User: The target is the RGS domain of bovine Regulator of G-protein signaling 4.

Target sequence: SLENLISHECGLAAFKAFLKSEYSEENIDFWISCEEYKKIKSPSKLSPKAKKIYNEFISVQATKEVNLDSCTREETSRNMLEPTITCFDEAQRKIFNLMEKDSYRRFLKSRFYLDLV

Starting minibinder: NSSEEEEEEERIIREFQNDIRQILYEIEEKEEEGAEDEEIQEEIESLEEQLARAVFEYIKYLDEVRRRHN

Modelled complex:
Amino acid sequence: SLENLISHECGLAAFKAFLKSEYSEENIDFWISCEEYKKIKSPSKLSPKAKKIYNEFISVQATKEVNLDSCTREETSRNMLEPTITCFDEAQRKIFNLMEKDSYRRFLKSRFYLDLV
Amino acid sequence: NSSEEEEEEERIIREFQNDIRQILYEIEEKEEEGAEDEEIQEEIESLEEQLARAVFEYIKYLDEVRRRHN
């Protein structure tokens, strides 16, 4: 599964490189940023980091905008008023499902990972 | 000695890669035979499951090799 693949450093690196070659690495970059966000232990650092992730990936003016349905985008926007450690969880889950449904099968057939030696 | 270890690792890596290439060739061959034949589609799905497993085991092995050399 995609989950098992990206749980390994080599798998994550390979999958990210593949998406970069297709000019579509925003989804995996968002996913990675959300994983890093959930490791934050200082409450005072949550809000600045959350707003940075939102502006980079979710805002309508985002430079690396990910494809989210309007409902999830609105919910995430509302969460930015007082961000919690879980504020991106639903968005992250939906982006992961999108990658698994769309990109993962192409990755497996791409032969791209054969160059990782 | 480390030279023999590296040679064995390269041999194992090549075996993974060759297995993956064979599965990919089999999938391509079946897709050319008939995308709409139900039996062929079942065979393709089985091969795709084999491919996913082979790629995962390959990546897992590469990750293990990298950790040995760090």

All structures and effects on binding here are a prediction model's presumably reasonable guesses, not measurements.

Binder Q17, in helix 1, touches target L114 and hydrogen-bonds to its backbone. Would you expect Q17L to loosen the binder's hold?

Advisor: Yes, the predicted hold is far looser, and the mutant has no reliable placement on the target. Leucine's side chain cannot make that hydrogen bond, which may be why. The starting design remains the reference, the best so far.

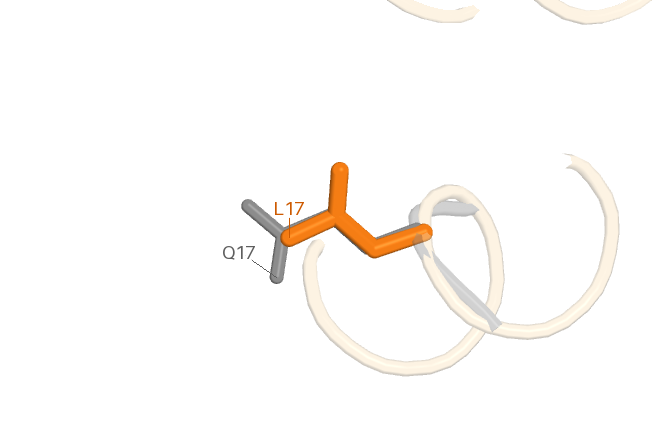
Q17L, with the old binder overlaid on the new pose, the old side chain gray and the new orange; target residues, blue in close-ups, are too distant to appear. Only one of the repeated predictions is pictured each time, with dashes for its possible hydrogen bonds; the discussion ignores those that don't recur across predictions.

User: Binder R66, in helix 2, rests against target C10. Does the R66M mutant bind more tightly than the reference?

Advisor: No, predicted binding is far weaker, with no dependable pose. Losing the charge may matter in this design, but the C10 contact alone does not explain the drop.

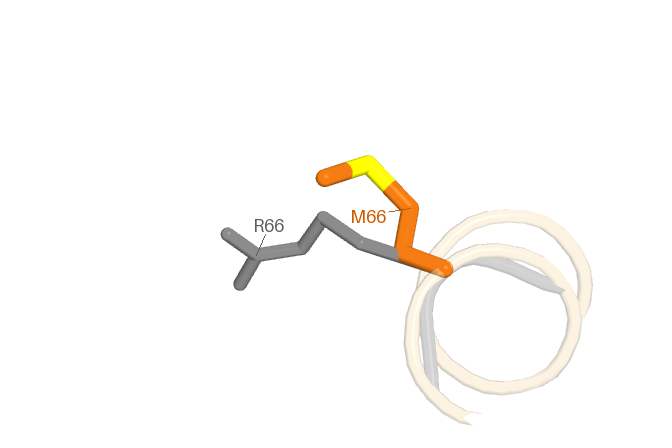
R66M, with the old binder overlaid on the new pose and no target residue near enough to draw.

User: Binder Y25, in helix 1, has no steady target contact. Which binds more tightly, the Y25D mutant or the reference?

Advisor: The mutant, by prediction. D25 forms a salt bridge with target R111, probably putting an idle position to use beside a positive patch. This becomes the reference.

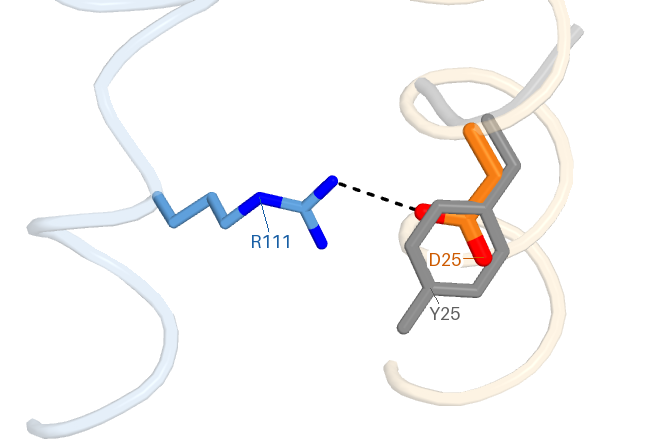
Y25D with target R111.

User: In the binder, Y58 touches target Y113 and L114, I59 touches L5 and C10, and R66 now meets C10 and pairs with E9. Evaluate the combined effect of Y58M, I59F and R66K on affinity.

Advisor: Predicted affinity falls sharply, and the binding arrangement becomes uncertain. Phenylalanine may crowd the space that isoleucine fills, but no single replacement can be blamed. None is kept.

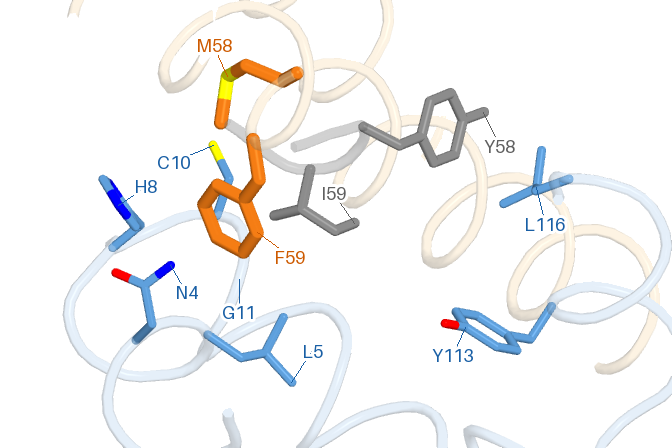
I59F and Y58M with target residues including L5, H8, C10 and Y113.

User: Binder E48, in helix 2, forms salt bridges with target R105 and K109. Explain what E48D does to binding.

Advisor: It leaves predicted binding about unchanged. The shorter acid loses R105 but still reaches K109, suggesting that the R105 bridge is dispensable. The reference keeps E48.

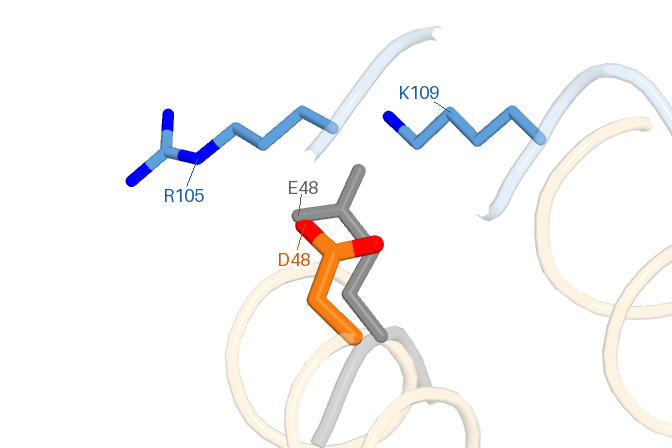
E48D with target R105 and K109.

User: Is E48F, replacing that same partner of target R105 and K109, likely to strengthen binding?

Advisor: No, it is predicted to weaken it greatly, leaving no trustworthy pose. Phenylalanine offers these positive residues no polar group, a plausible cause.

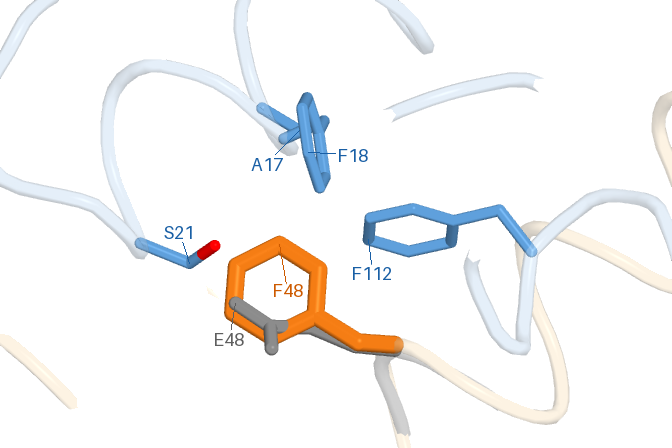
E48F, with the old binder overlaid on the new pose, beside target A17, F18, S21 and F112.

User: Binder V55, in helix 2, sits against target L108 and Y113. Would you expect V55I to loosen the hold?

Advisor: Yes, the modelled hold is much looser, and the binder cannot be placed with confidence. Both residues are hydrophobic, so the likely issue is how the larger side chain fits.

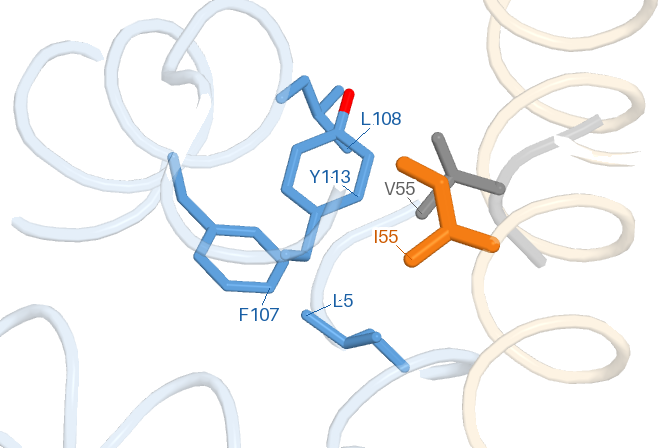
V55I with target L5, F107, L108 and Y113.

User: Binder Q17 hydrogen-bonds to the backbone of target L114, binder E28 pairs with target R111, and binder Y58 touches target Y113 and L114. Does a mutant with Q17K, E28D and Y58M bind more tightly than the reference?

Advisor: Yes, it is predicted to, and it becomes the reference. K17 keeps the L114 contacts and adds target V117, D28 retains the R111 bridge, and M58 only grazes Y113. Binder I59 also gains target G11. Lysine's reach may help, though this mutant alone cannot apportion the credit.

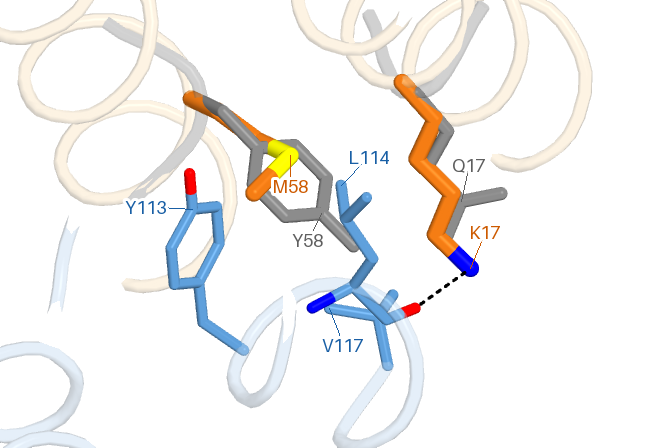
Q17K and Y58M with target Y113, L114 and V117.

User: Binder K17 lies against target L114 and V117 and hydrogen-bonds to the L114 backbone. Compare K17H with the reference: which binds more tightly?

Advisor: The reference, by a wide predicted margin. H17 still touches L114 but loses the hydrogen bond and V117. Other contacts shift too, with binder L24 leaving target K109 and binder L62 leaving V117. The short, rigid ring probably cannot put a hydrogen-bond donor where lysine or glutamine can.

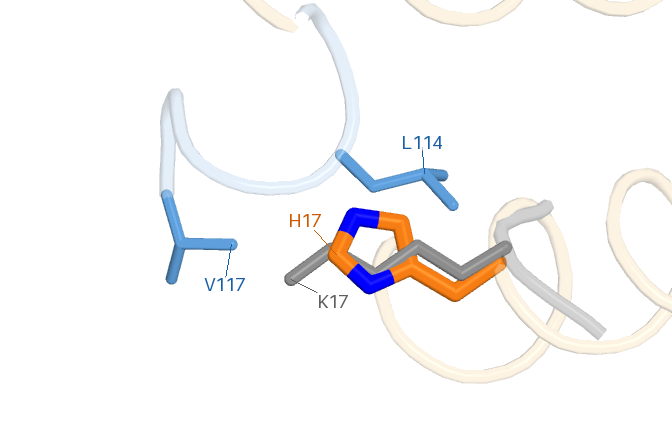
K17H with target L114 and V117.

User: Evaluate the effect on affinity of K17Q, which restores the original residue where lysine meets target L114 and V117.

Advisor: Computed affinity decreases, so K17 stays. Glutamine keeps both partners and the hydrogen bond, so the contacts do not explain the loss. This does isolate lysine as useful, perhaps through its charge or length.

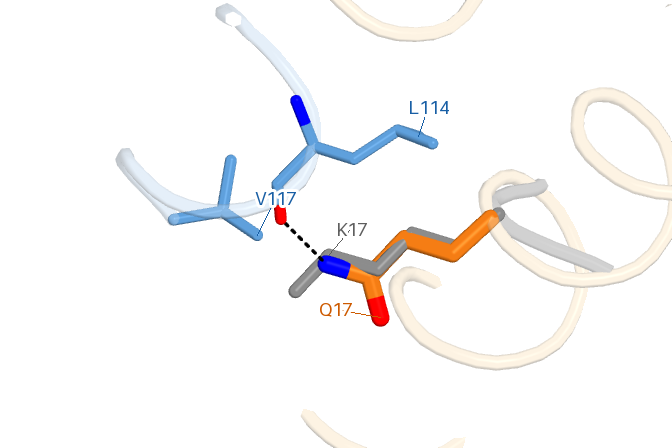
K17Q with target L114 and V117.

User: Binder F56, in helix 2, touches target N4 and H8. Is F56L likely to strengthen binding?

Advisor: Yes, though the predicted gain is slight. L56 touches only N4, while binder D63 gains a hydrogen bond to H8. Removing the ring may let that loop histidine settle against the aspartate. This mutant becomes the reference.

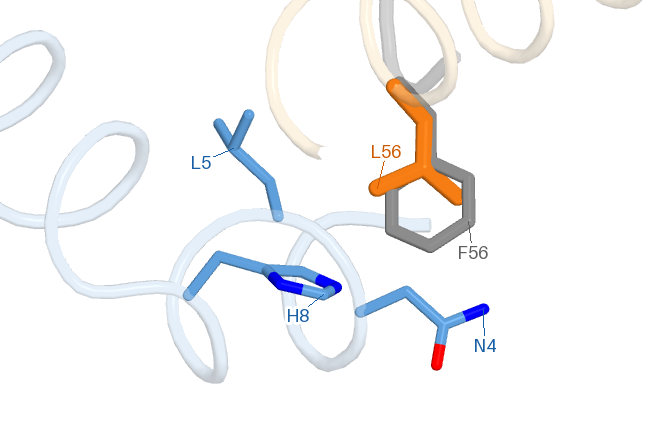
F56L with target N4, L5 and H8.

User: Binder R66 lies against target E9 and forms a salt bridge with it. Would you expect R66F to loosen the hold?

Advisor: No, the predicted hold is about the same. F66 merely brushes E9, which suggests that the bridge adds little in this design. The reference keeps R66.

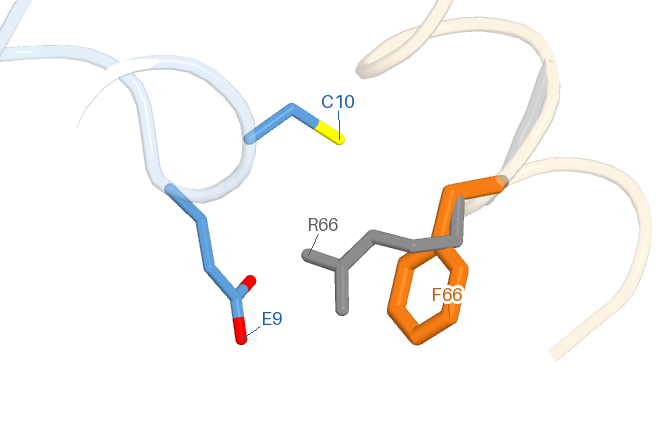
R66F with target E9 and C10.

User: Binder E31 pairs with target K109, binder V55 touches target L108 and Y113, and binder I59 nestles among target L5, H8, C10 and G11. Does a mutant with E31W, V55Y and I59V bind more tightly?

Advisor: No, modelled binding is weaker. W31 has no steady contact, V59 keeps the same partners, and Y55 adds target F107 and a hydrogen bond to the L108 backbone. Target Y113 loses binder I20 and gains M58 and L62. The lost salt bridge or rearrangement around the tyrosine could be responsible, but the effects cannot be separated.

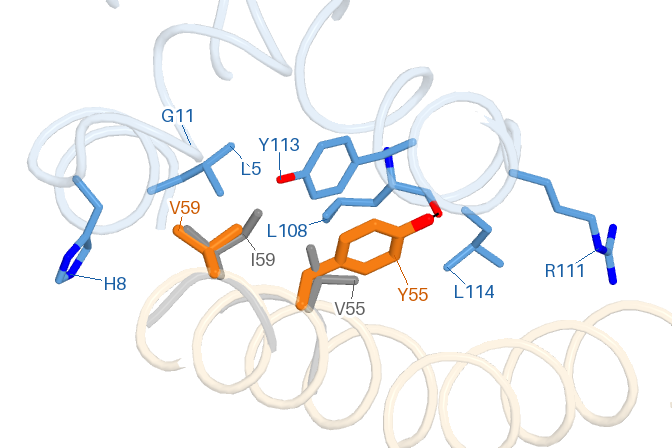
I59V and V55Y with target residues including L5, H8, L108 and Y113.

User: Binder D63, in helix 2, hydrogen-bonds to target H8 and the backbone of E9 and C10. Explain what D63T does to binding.

Advisor: It leaves expected binding essentially unchanged. T63 rests against E9 and C10 without those hydrogen bonds, and binder I59 loses H8. Such bonds may yield little net gain because water competes for them. D63 stays.

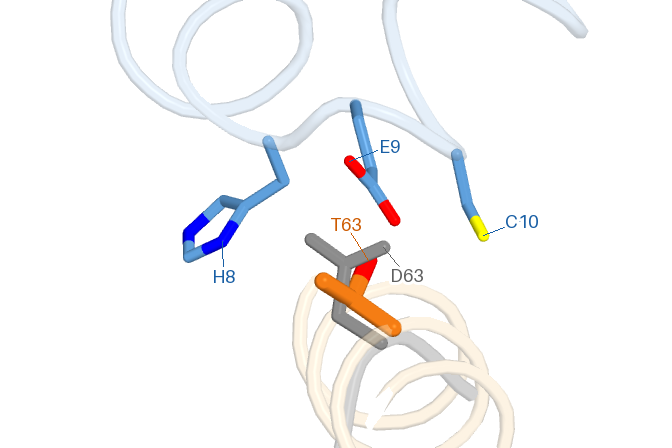
D63T with target H8, E9 and C10.

User: In the current reference, where binder R66 pairs with target E9, is R66M likely to strengthen binding?

Advisor: No, it is predicted to be neutral, and it is not kept. M66 trades E9 for contact with target C10. The same replacement is very damaging in the starting design, so the intervening changes may make the interface less dependent on this position.

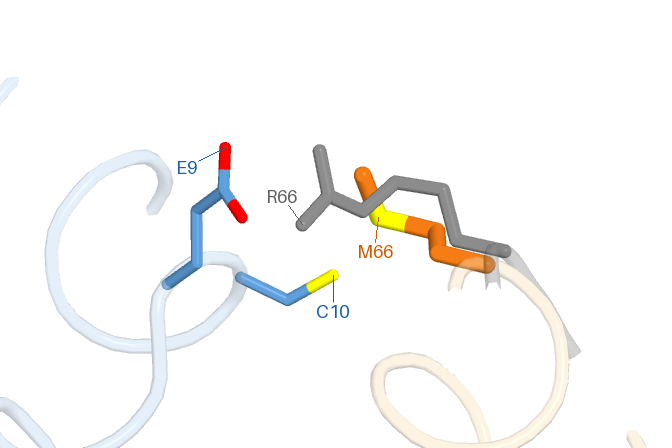
R66M with target E9 and C10.

User: Binder R53, in helix 2, makes no lasting contact with the target. Which binds more tightly, R53Q or the reference?

Advisor: Neither; they look equivalent in the predictions, so R53 stays. Q53 also lacks a steady partner, which likely explains the tolerance. Binder R66 loses its bridge to target E9, again at no evident cost.

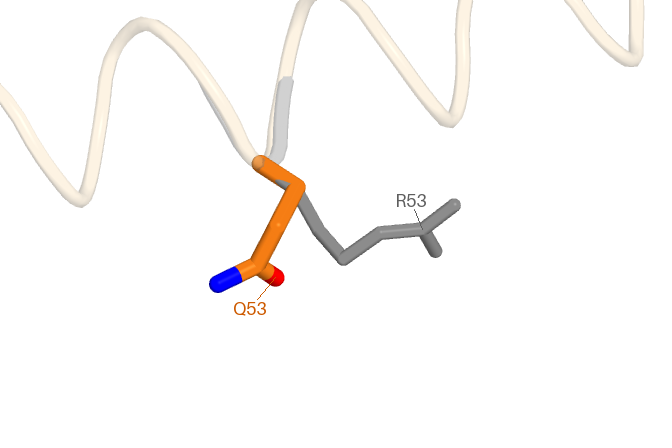
R53Q, with no target residue near enough to draw.

User: Binder K17 still touches target V117 and hydrogen-bonds to the L114 backbone. With L56 now present, how does K17Q affect affinity?

Advisor: Predicted affinity decreases again, although Q17 makes the same contacts. The repeat supports a preference for lysine, possibly electrostatic, that the contacts do not capture.

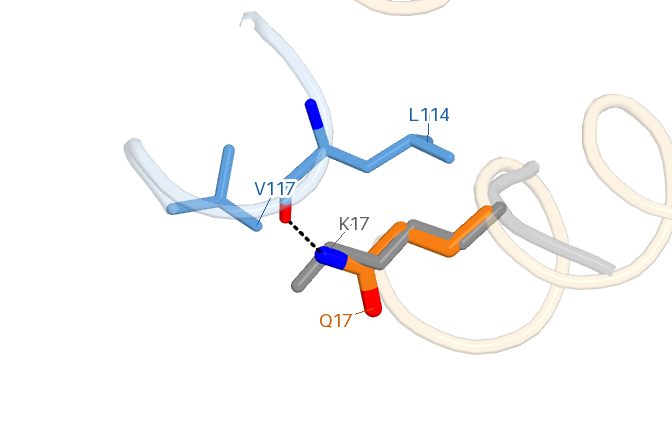
K17Q in the L56 design, with target L114 and V117.

User: Binder E48 now forms a salt bridge with target K109 alone. Is E48Y likely to strengthen binding?

Advisor: No, the computed effect is about neutral, and E48 stays. Y48 lies against target R105, L108 and K109. Binder D28 switches from target R111 to K109, binder E45 pairs with target R105, and binder I59 loses target H8 and G11. Gains and losses may cancel. Tyrosine's hydroxyl might suit this charged patch better than phenylalanine's bare ring, but those mutants come from different references.

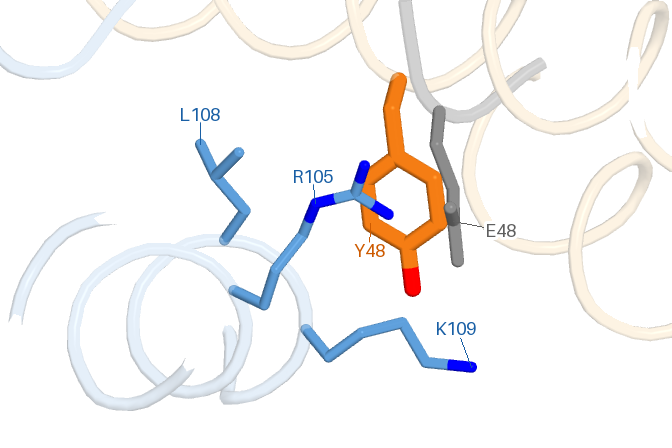
E48Y with target R105, L108 and K109.

User: Which design is best overall?

Advisor: The one carrying Q17K, Y25D, E28D, F56L and Y58M. It is predicted to bind far better than the start, with a confidently modelled interface.

Final sequence: NSSEEEEEEERIIREFKNDIRQILDEIDEKEEEGAEDEEIQEEIESLEEQLARAVLEMIKYLDEVRRRHN

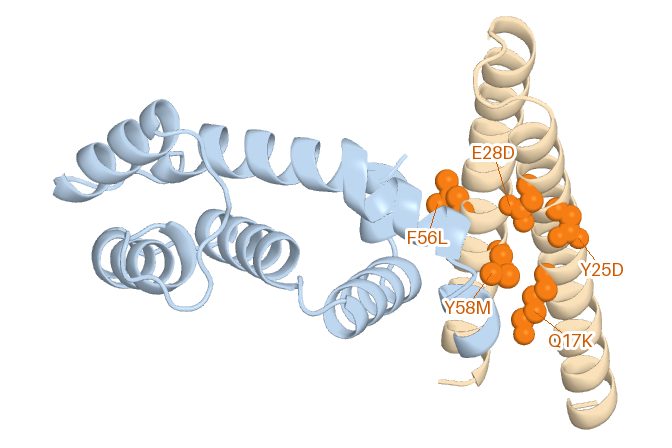
The final complex, with the target pale blue, the binder pale orange and side chains that differ from the start as orange spheres.

User: What does this target want from a binder?

Advisor: The predictions favor a closely fitted hydrophobic center flanked by polar contacts. Binder I20, L51 and V55 cover target L108, Y113 and L114, while binder I59 fits among target L5, H8, C10 and G11. At binder position 56, leucine is slightly preferred to phenylalanine.

They also favor acids facing the target's positive patch, with binder D25 and D28 at target R111, and binder E31 and E48 at target K109. Binder position 17 does best with a long, flexible donor to the target's L114 backbone, lysine ahead of glutamine. Binder positions 53, 63 and 66 tolerate the replacements tried in the final design, though 66 is sensitive in the starting one.

The predictions argue against leucine or histidine at 17, phenylalanine at 48 and isoleucine at 55. Aromatic residues at 55 or 59 and removal of the acid at 31 also look risky, though that evidence comes only from combined replacements.